Q: What surface does this antibody Fv cover on its target, a ubiquitin-like domain of human ISG15?

Target sequence: DEPLSILVRNNKGRSSTYEVRLTQTVAHLKQQVSGLEGVQDDLFWLTFEGKPLEDQLPLGEYGLKPLSTVFMNLRLRGG

Starting Fv: VH: QVQLVQSGAEVKKPGASVKVSCKASGYTFTDYPINWMRQAPGQGLEWMGWIFIDIRKTKYADKFQGRVTFTLDTSISTAYMELSRLRSDDTAVYYCARMDPLNAVLDYWGQGTLVTVSS VL: DVVMTQSPLSLPVTLGQPASISCRSSQSLLLDFGFSFVHWYLQKPGQSPQLLIYKVSNRASGVPDRFSGSGSGTDFTLKISRVEAEDVGVYYCMQTTQGPPTFGQGTKLEIK

Predicted starting complex, target first:
């Protein structure tokens, strides 16, 4: 359960580095992203290799490697 | 010895609210999300939502959005579920369960709290 | 939402005989590395649900080895190799692979 660095690319195309553990959940990563990007965590979702990341699942289930890029996608209200 | 102990049975009239408590012991309360389920008499289990305690983030099932609120008192390792504007079809046993985040599984459940809504 | 459909809904079994319960998801629950977050619970009469099997095939602590789970994709199975009187109750499958978590409708196992 060693930390690793990953990249999250925001909706404007900027990537930021996050230190994560593969045993932490997607919900915890979203809280980290929410804090850095200033966007409430219910207003975005994350994807990796085209798959939505599910809040309840640990990051390790998605095959993240050092410097993997995760994408931040904004939700549109109501639709 | 992981244990979740819930508050006692409640009888309510339509339109009222109910607040069920779930006190955890035997583990670090903030490390494990709490999920809430209910089970109407003779029916199956229905997921109501979860709360990730360490980050204070909630998710409610769509059907309960706007009527249910999850809160916490971490000083006494207790989670609460409040359901408002009760109707007779809210009569059910309400369960809390902790979620093991490594396996995304509900590994320990409270004993259940019967809430009866009748006029 | 993922719908989990159990069959049969009622399962009368003679003591000592095997039992099999099916759970089918409305969409594939495969993740990378072939894992699915599908779990099985037993609710004995008058009790809370208790965990039997997690992540398709892993027995929870204290669960006898006559219980086993298998499956992949959309089809998941719980088997009891020899039913005992203490196995009476309602069995639920549950998926947590995709939000929101969802349960099957339950399978009532009875001794005939």
């Amino acid at each position: 359960d060693e930390p690793l660095s990953i990249l999250v690319r925001n909706n404007k195309g900027r990537s930021s580095t996050y230190e994560v553990r593969l045993t932490q959940t997607v919900a915890h990563l979203k809280q980290q992203v929410s804090g850095l990007e200033g966007v409430q965590d219910d207003l975005f979702w994350l994807t990796f290799e085209g798959k939505p990341l599910e809040d309840q699942l640990p990051l390790g289930e998605y095959g993240l490697k050092p410097l993997s890029t995760v994408f931040m996608n904004l939700r549109l209200r109501g639709g | 010895q992981v244990q979740l102990v819930q508050s006692g049975a409640e009888v309510k009239k339509p339109g009222a609210s109910v607040k069920v408590s779930c006190k955890a012991s035997g583990y670090t309360f903030t490390d494990y999300p709490i999920n809430w389920m209910r089970q109407a008499p003779g029916q199956g289990l229905e997921w109501m939502g979860w709360i990730f305690i360490d980050i204070r983030k909630t998710k409610y099932a769509d059907k309960f959005q706007g009527r249910v609120t999850f809160t916490l008192d971490t000083s006494i390792s207790t989670a609460y579920m409040e359901l408002s504007r009760l109707r007779s079809d809210d009569t059910a046993v309400y369960y809390c369960a902790r979620m093991d985040p490594l396996n995304a599984v509900l590994d320990y459940w409270g004993q259940g709290t019967l809430v009866t809504v009748s006029s | 939402d993922v719908v989990m459909t159990q069959s049969p809904l009622s399962l009368p079994v003679t003591l000592g005989q095997p039992a099999s319960i099916s759970c089918r998801s409305s969409q594939s629950l495969l993740l990378d590395f072939g894992f699915s977050f599908v779990h099985w619970y037993l609710q004995k009469p008058g009790q809370s649900p208790q965990l039997l099997i997690y992540k398709v095939s892993n027995r929870a602590s204290g669960v006898p080895d006559r219980f086993s789970g298998s499956g992949s994709g959309t089809d998941f199975t719980l088997k009891i190799s020899r039913v005992e009187a203490e196995d009476v109750g309602v069995y639920y499958c549950m998926q947590t692979t995709q939000g929101p978590p969802t349960f099957g409708q339950g399978t009532k196992l009875e001794i005939k």

A: It covers a patch of helices and loops. VH lies over target T23, T25, A27, H28, Q31, D41 and Q56, while VL meets a largely polar stretch that includes target K51, E54, Q56, L57, E61 and G63. All structures and changes in binding discussed here are predicted, not measured. Numbering is sequential along each chain, and binder residues always carry a VH or VL label.

Q: Is VL T97H a neutral change as far as binding goes?

A: Yes, it is predicted to be neutral. Threonine and histidine at this CDR-L3 position both only graze target E54, Q56 and L57. Some contacts shift elsewhere, including a new salt bridge from VH K57 to target D55, without net benefit. The starting design remains the parent sequence, the best so far and the basis for the next variant.

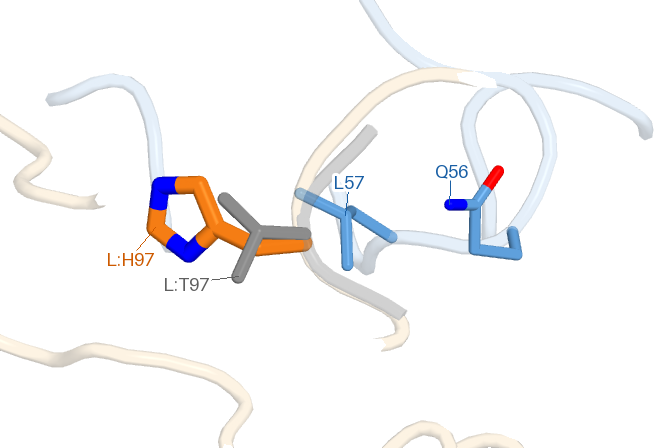
VL T97H near target Q56 and L57, with the old side chain gray, the new one orange and target residues blue. The close-ups each come from a single predicted structure, whose polar contacts are dashed; some don't hold up in repeat predictions, and the text doesn't count them.

Q: Does the VL D32S/T97N variant outperform the parent sequence?

A: Yes, it is predicted to bind better, and it becomes the parent sequence. In CDR-L1, VL D32 forms a salt bridge with target K51 but sits near the like charge of E49. Serine instead hydrogen-bonds to the backbone of target E61 and rests against Y62. VL N97 stays as peripheral as the threonine. Relief of charge repulsion is a plausible cause, though the two substitutions are not separated.

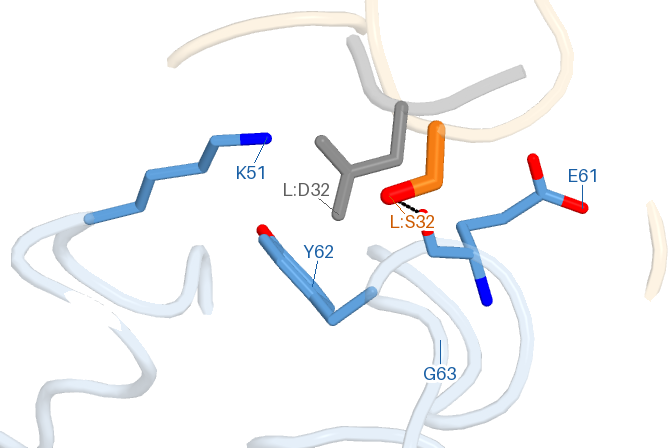
VL D32S with target K51, E61, Y62 and G63.

Q: How does VL S32Y affect the thermodynamic favourability of binding?

A: It is essentially unaffected in the prediction, so serine stays. Tyrosine lies against target Y62 and G63 but gives up the hydrogen bonds to the E61 backbone. Either the new contacts compensate, or those bonds contribute little.

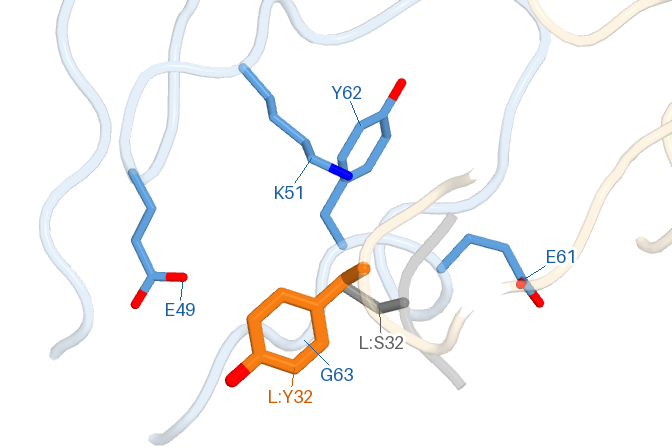
VL S32Y with target E49, K51, E61, Y62 and G63.

Q: Would you expect VH I55W/VL F33Q to destabilise the complex?

A: Yes, it is predicted to be greatly destabilised. In the parent sequence, VH I55 in CDR-H2 fits against target A27, H28 and Q31, and VL F33 touches G63. The variant cannot be placed reliably on the target, so its contacts are unknown. Tryptophan may be too bulky against that helix, but either substitution could be responsible.

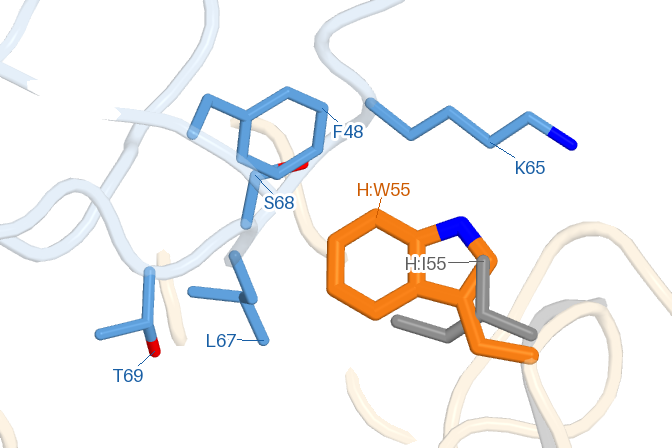
VH I55W with target F48, K65, L67, S68 and T69, the parent binder laid onto the variant's pose.

Q: If VL F33S were adopted, would it be worth keeping?

A: Yes, predicted binding improves slightly, and it joins the parent sequence. The phenylalanine ring leans on target G63, whereas the serine residue sits against E61 and hydrogen-bonds to it through both side chain and backbone. A small hydroxyl group probably suits this acidic neighbour. Elsewhere, VL S32 loses a bond to the target E61 backbone, VL L31 gains contact with L57, and VH K57 pairs with target D55 while nearing the positive K30.

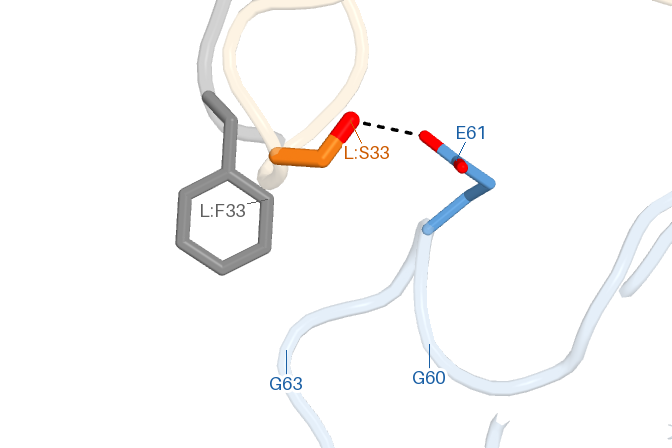
VL F33S with target G60, E61 and G63.

Q: Choose one label for VH F52H/VL S33I: beneficial, detrimental or neutral.

A: Detrimental, by a large predicted margin. In the parent sequence, VH F52 covers target T25, A27 and H28, while VL S33 bonds to E61. Histidine is more polar than phenylalanine, and isoleucine has no hydroxyl, so both patches could suffer. The variant's modelled position is too uncertain to confirm either idea.

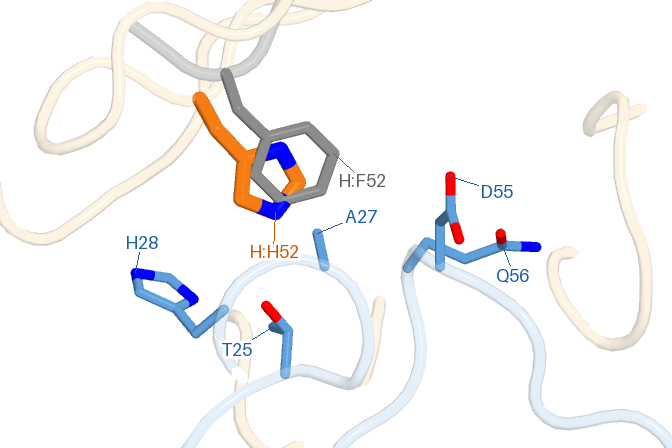
VH F52H with target T25, A27, H28, D55 and Q56.

Q: Is VH K57R/VL S33H/VL T96Y neutral for binding?

A: No, it is predicted to be strongly detrimental. The parent sequence has salt bridges from VH K57 to target D41 and D55, hydrogen bonds from VL S33 to E61, and a backbone hydrogen bond from VL T96 to Q56. Each replacement is larger, so crowding is possible, but no dependable arrangement emerges to show it.

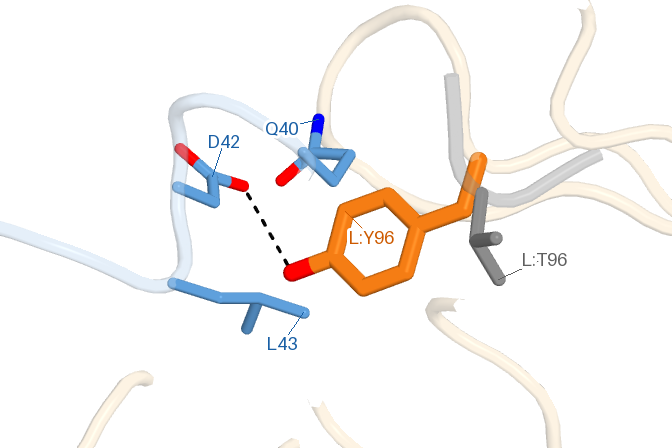
VL T96Y with target Q40, D42 and L43, the parent binder laid onto the variant's pose.

Q: Does VH K57I/VH P101S/VL G99T outperform the parent sequence?

A: No, it is predicted to underperform badly. Isoleucine removes the charge that VH K57 offers target D41 and D55. VH P101 only brushes target T25, Q56 and P58, though its rigidity may shape CDR-H3, and the VL G99 backbone bonds to E54. The variant has no trustworthy pose, and the loss cannot be assigned to any one substitution.

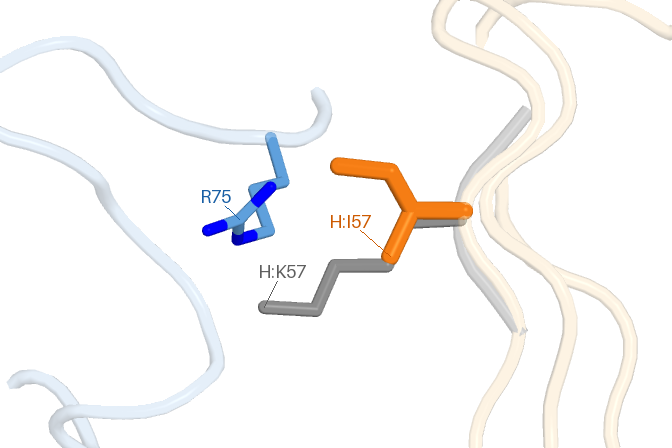
VH K57I with target R75, the parent binder laid onto the variant's pose.

Q: What does VL T96S do to the favourability of binding?

A: Computed favourability stays about level, and threonine is retained. Both residues hydrogen-bond to target Q56 through the backbone, which probably explains why the methyl group is dispensable. VH K57 loses both its salt bridge to target D55 and its proximity to K30.

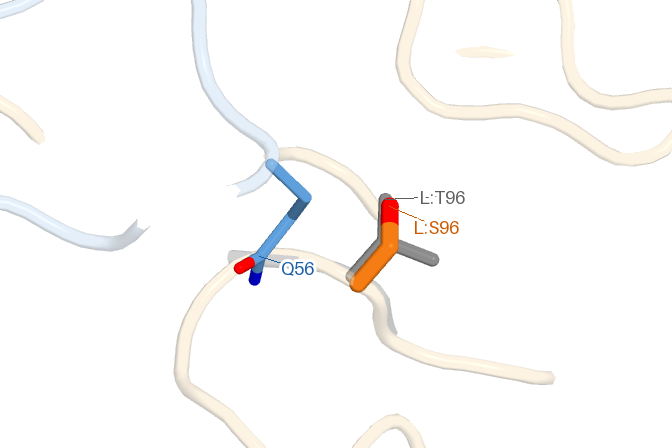
VL T96S with target Q56.

Q: Would you expect VH L102N/VL F37N/VL T96V to destabilise the complex?

A: Yes, a large destabilisation is expected. VH L102 rests on target T23, which asparagine scarcely reaches. VL F37 lies against target L57 and E61; asparagine keeps the L57 contact but trades the E61 packing for a hydrogen bond. VL V96 touches target Q56 without the former backbone bond, and VH W50 loses its contact with Q56. New polar contacts, including a salt bridge from VL K55 to target E61, apparently cannot offset these combined losses.

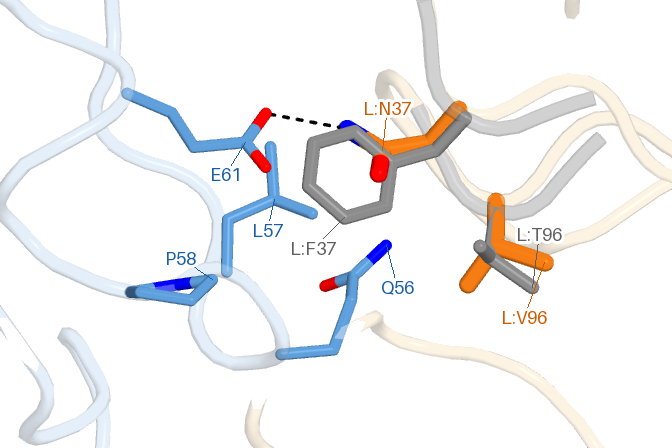
VL F37N/T96V with target Q56, L57, P58 and E61.

Q: Would VL F35N/N97T/G99T be worth keeping for binding purposes?

A: Yes, predicted binding improves, and this becomes the parent sequence. VL F35 hardly meets target E61, whereas asparagine fits against it and makes a hydrogen bond. VL T99 keeps the backbone bond to target E54 and adds hydrogen bonds to E54 and Q56. VL N97T restores the starting residue, still at the fringe. The new polar contacts probably account for the gain, although their shares are unknown. VL G99T also appears in an earlier, much poorer variant, so a group's result need not apply to each member.

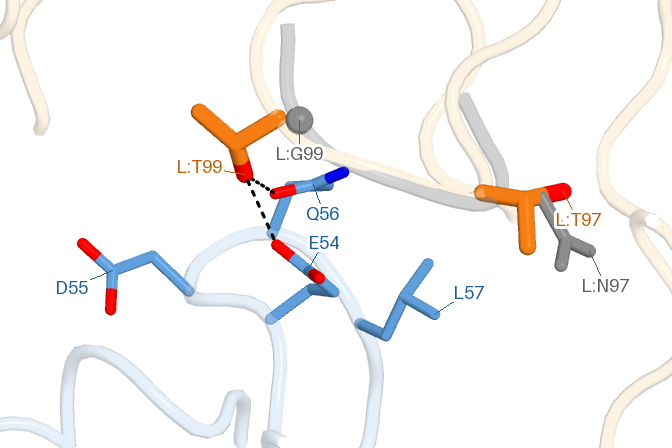
VL N97T/G99T with target E54, D55, Q56 and L57.

Q: Which label fits VH M99A: beneficial, detrimental or neutral?

A: Beneficial, according to the prediction, and it is carried forward. This CDR-H3 methionine only skims target Q56, and alanine has no consistent target contact. The contacts do not explain the gain.

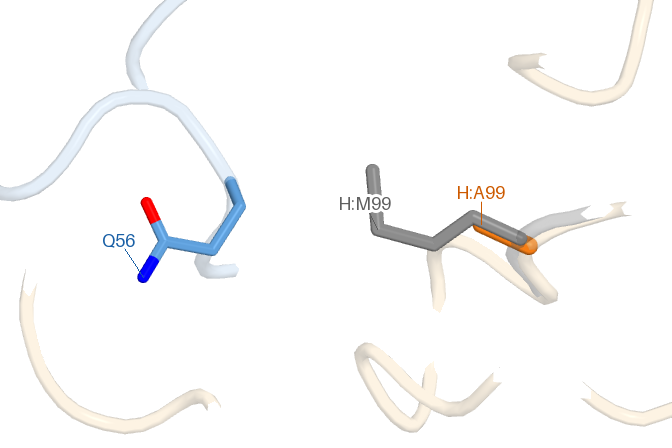
VH M99A with target Q56.

Q: Is VH D54T/VL S32K/VL S33K a neutral change?

A: No, it is predicted to be detrimental. VH D54 touches and hydrogen-bonds to target H28, while threonine makes no lasting contact, and VH F52 and VH I55 also lose H28. VL K32 still touches target Y62 and gains a salt bridge to E49. VL K33 stays against target E61 but lacks serine's hydrogen bonds. Adding positive charge near acidic residues does not appear to cover the losses across both chains.

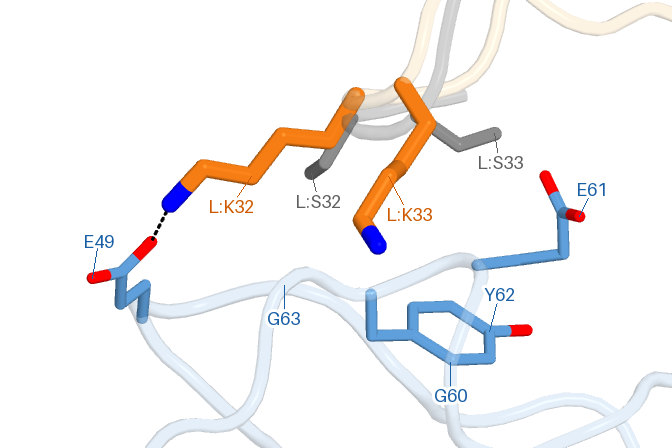
VL S32K/S33K with target E49, G60, E61, Y62 and G63.

Q: Does VH L102M bind better than the parent sequence?

A: No, they are predicted to perform alike, so leucine stays. Methionine rests against target T23 as leucine does, suggesting that another hydrophobic side chain with enough reach can do this job.

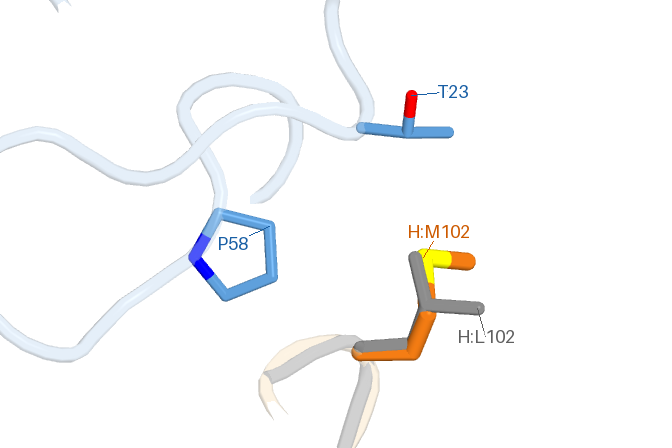
VH L102M with target T23 and P58.

Q: How is the favourability of binding affected by VL S32A?

A: It hardly moves in the model, and the parent sequence stands. Alanine keeps the contact with target Y62 and makes a backbone bond to E61. The serine hydroxyl therefore seems unnecessary, which fits the idea that being rid of aspartate matters more than what replaces it.

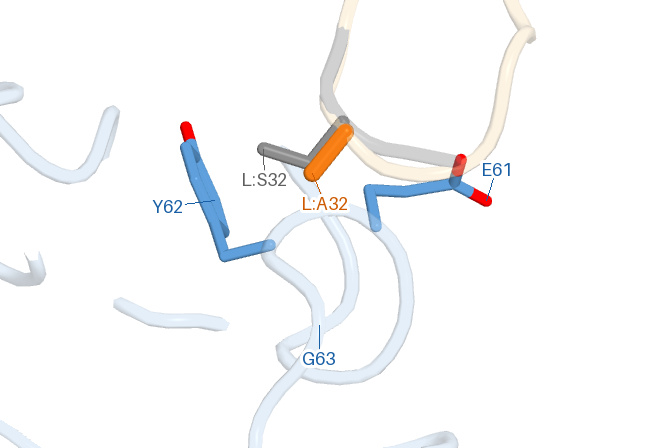
VL S32A with target E61, Y62 and G63.

Q: Would you expect VL L30V/N35Y to destabilise the complex?

A: Yes, the complex is predicted to be less stable. VL L30 has no regular target contact, and valine only grazes target K51. Tyrosine loses the hydrogen bond and close fit that VL N35 has with target E61. That loss is the likelier cause, although valine could also alter the shape of CDR-L1.

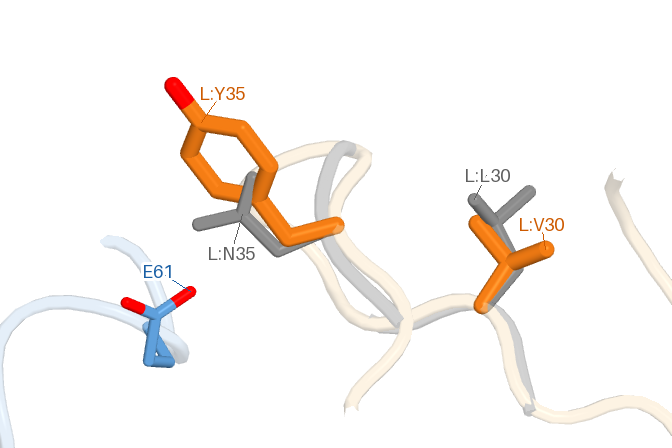
VL L30V/N35Y with target E61.

Q: If VL F37Y were adopted, would it be worth keeping?

A: No, predicted binding declines slightly. Tyrosine preserves the ring's contacts with target L57 and E61 and adds a hydrogen bond to E61. However, VL L31 loses target L57, VL S32 loses Y62, and VL S33 loses its backbone bond to E61. Accommodating the hydroxyl may unsettle the rest of the loop.

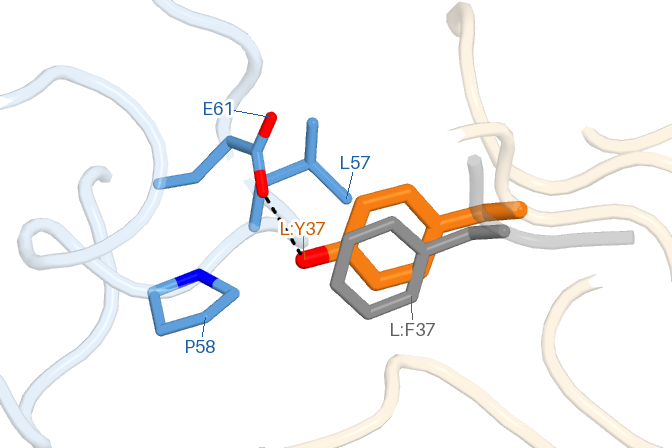
VL F37Y with target L57, P58 and E61.

Q: Choose one label for VH T58I/VH A99M/VL S32P: beneficial, detrimental or neutral.

A: Neutral in the prediction, so none is adopted. Neither residue at VH 58 holds a target contact, and the restored VH M99 just brushes target Q56. VL P32 keeps target Y62 and adds K51. VH F52 gains target Q56, but both it and VH D54 lose H28. Since VH M99A helps on its own, the level result may hide opposing effects.

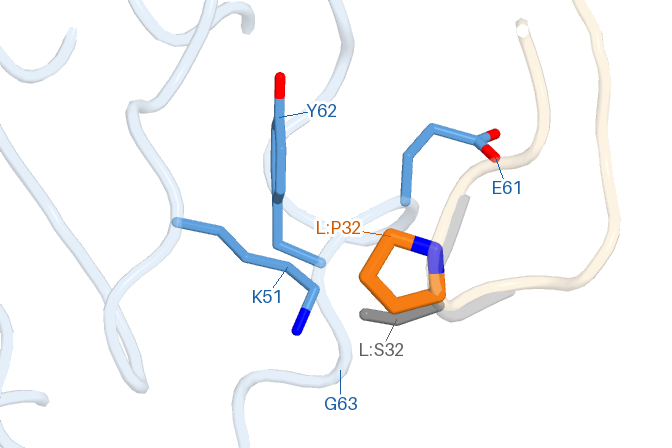
VL S32P with target K51, E61, Y62 and G63.

Q: Is VH L102T neutral as far as binding goes?

A: No, it is predicted to be slightly detrimental. Threonine gives up leucine's contact with target T23 and only skims P58. It is probably too short and polar to cover the spot that leucine and methionine both reach.

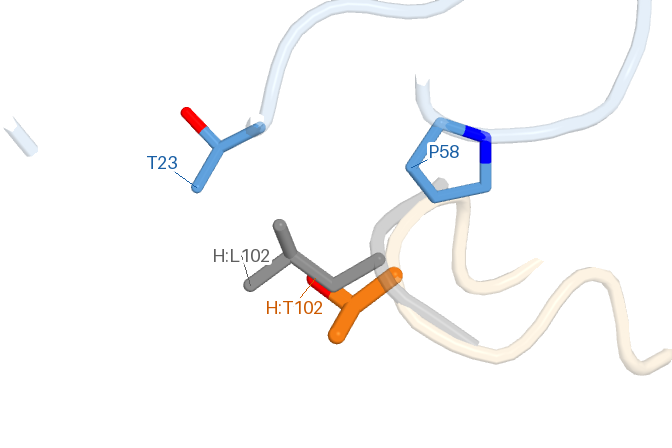
VH L102T with target T23 and P58.

Q: Which design comes out best overall?

A: The one carrying VH M99A and VL D32S/F33S/F35N/G99T. It is predicted to bind far better than the starting design, and its interface is modelled with confidence.

Its sequence: VH: QVQLVQSGAEVKKPGASVKVSCKASGYTFTDYPINWMRQAPGQGLEWMGWIFIDIRKTKYADKFQGRVTFTLDTSISTAYMELSRLRSDDTAVYYCARADPLNAVLDYWGQGTLVTVSS VL: DVVMTQSPLSLPVTLGQPASISCRSSQSLLLSSGNSFVHWYLQKPGQSPQLLIYKVSNRASGVPDRFSGSGSGTDFTLKISRVEAEDVGVYYCMQTTQTPPTFGQGTKLEIK

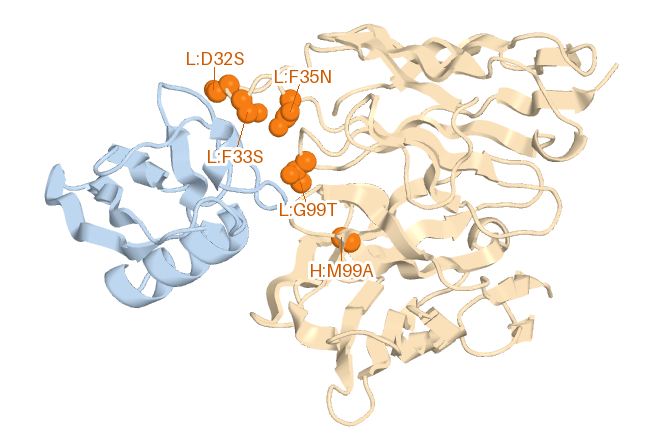
The whole final complex, with the target pale blue, the binder pale orange and side chains that differ from the start as orange spheres.

Q: What does this target want from a binder?

A: Along its acidic stretch, the predictions favour small, uncharged hydrogen-bonding side chains: VL S33 and VL N35 at target E61, and VL T99 at target E54 and Q56. Of these, only the serine's benefit is seen in isolation. VL L31 and VL F37 supply packing against target L57 and E61, while VL 96 bonds to Q56 through its backbone and accepts threonine or serine.

On the other side, the favoured design keeps aromatic VH W50 on target Q56, hydrophobic VH F52 and VH I55 around A27 and H28, VH D54 bonded to H28, and positive VH K57 at D41. Support for these comes from modelled contacts and combined substitutions, so their individual importance is uncertain. Single substitutions favour leucine or methionine at VH 102, against target T23, and alanine over methionine at VH 99. VL 32 tolerates several uncharged residues, and VL 97 seems to matter little.

The predictions argue against short polar residues at VH 102 and a hydroxyl on VL F37. More tentatively, they discourage bulky residues at VL 33 and VL 35, aspartate at VL 32, and disturbing the CDR-H2 contacts. An added hydrogen bond or salt bridge is not expected to be enough when the surrounding fit is lost.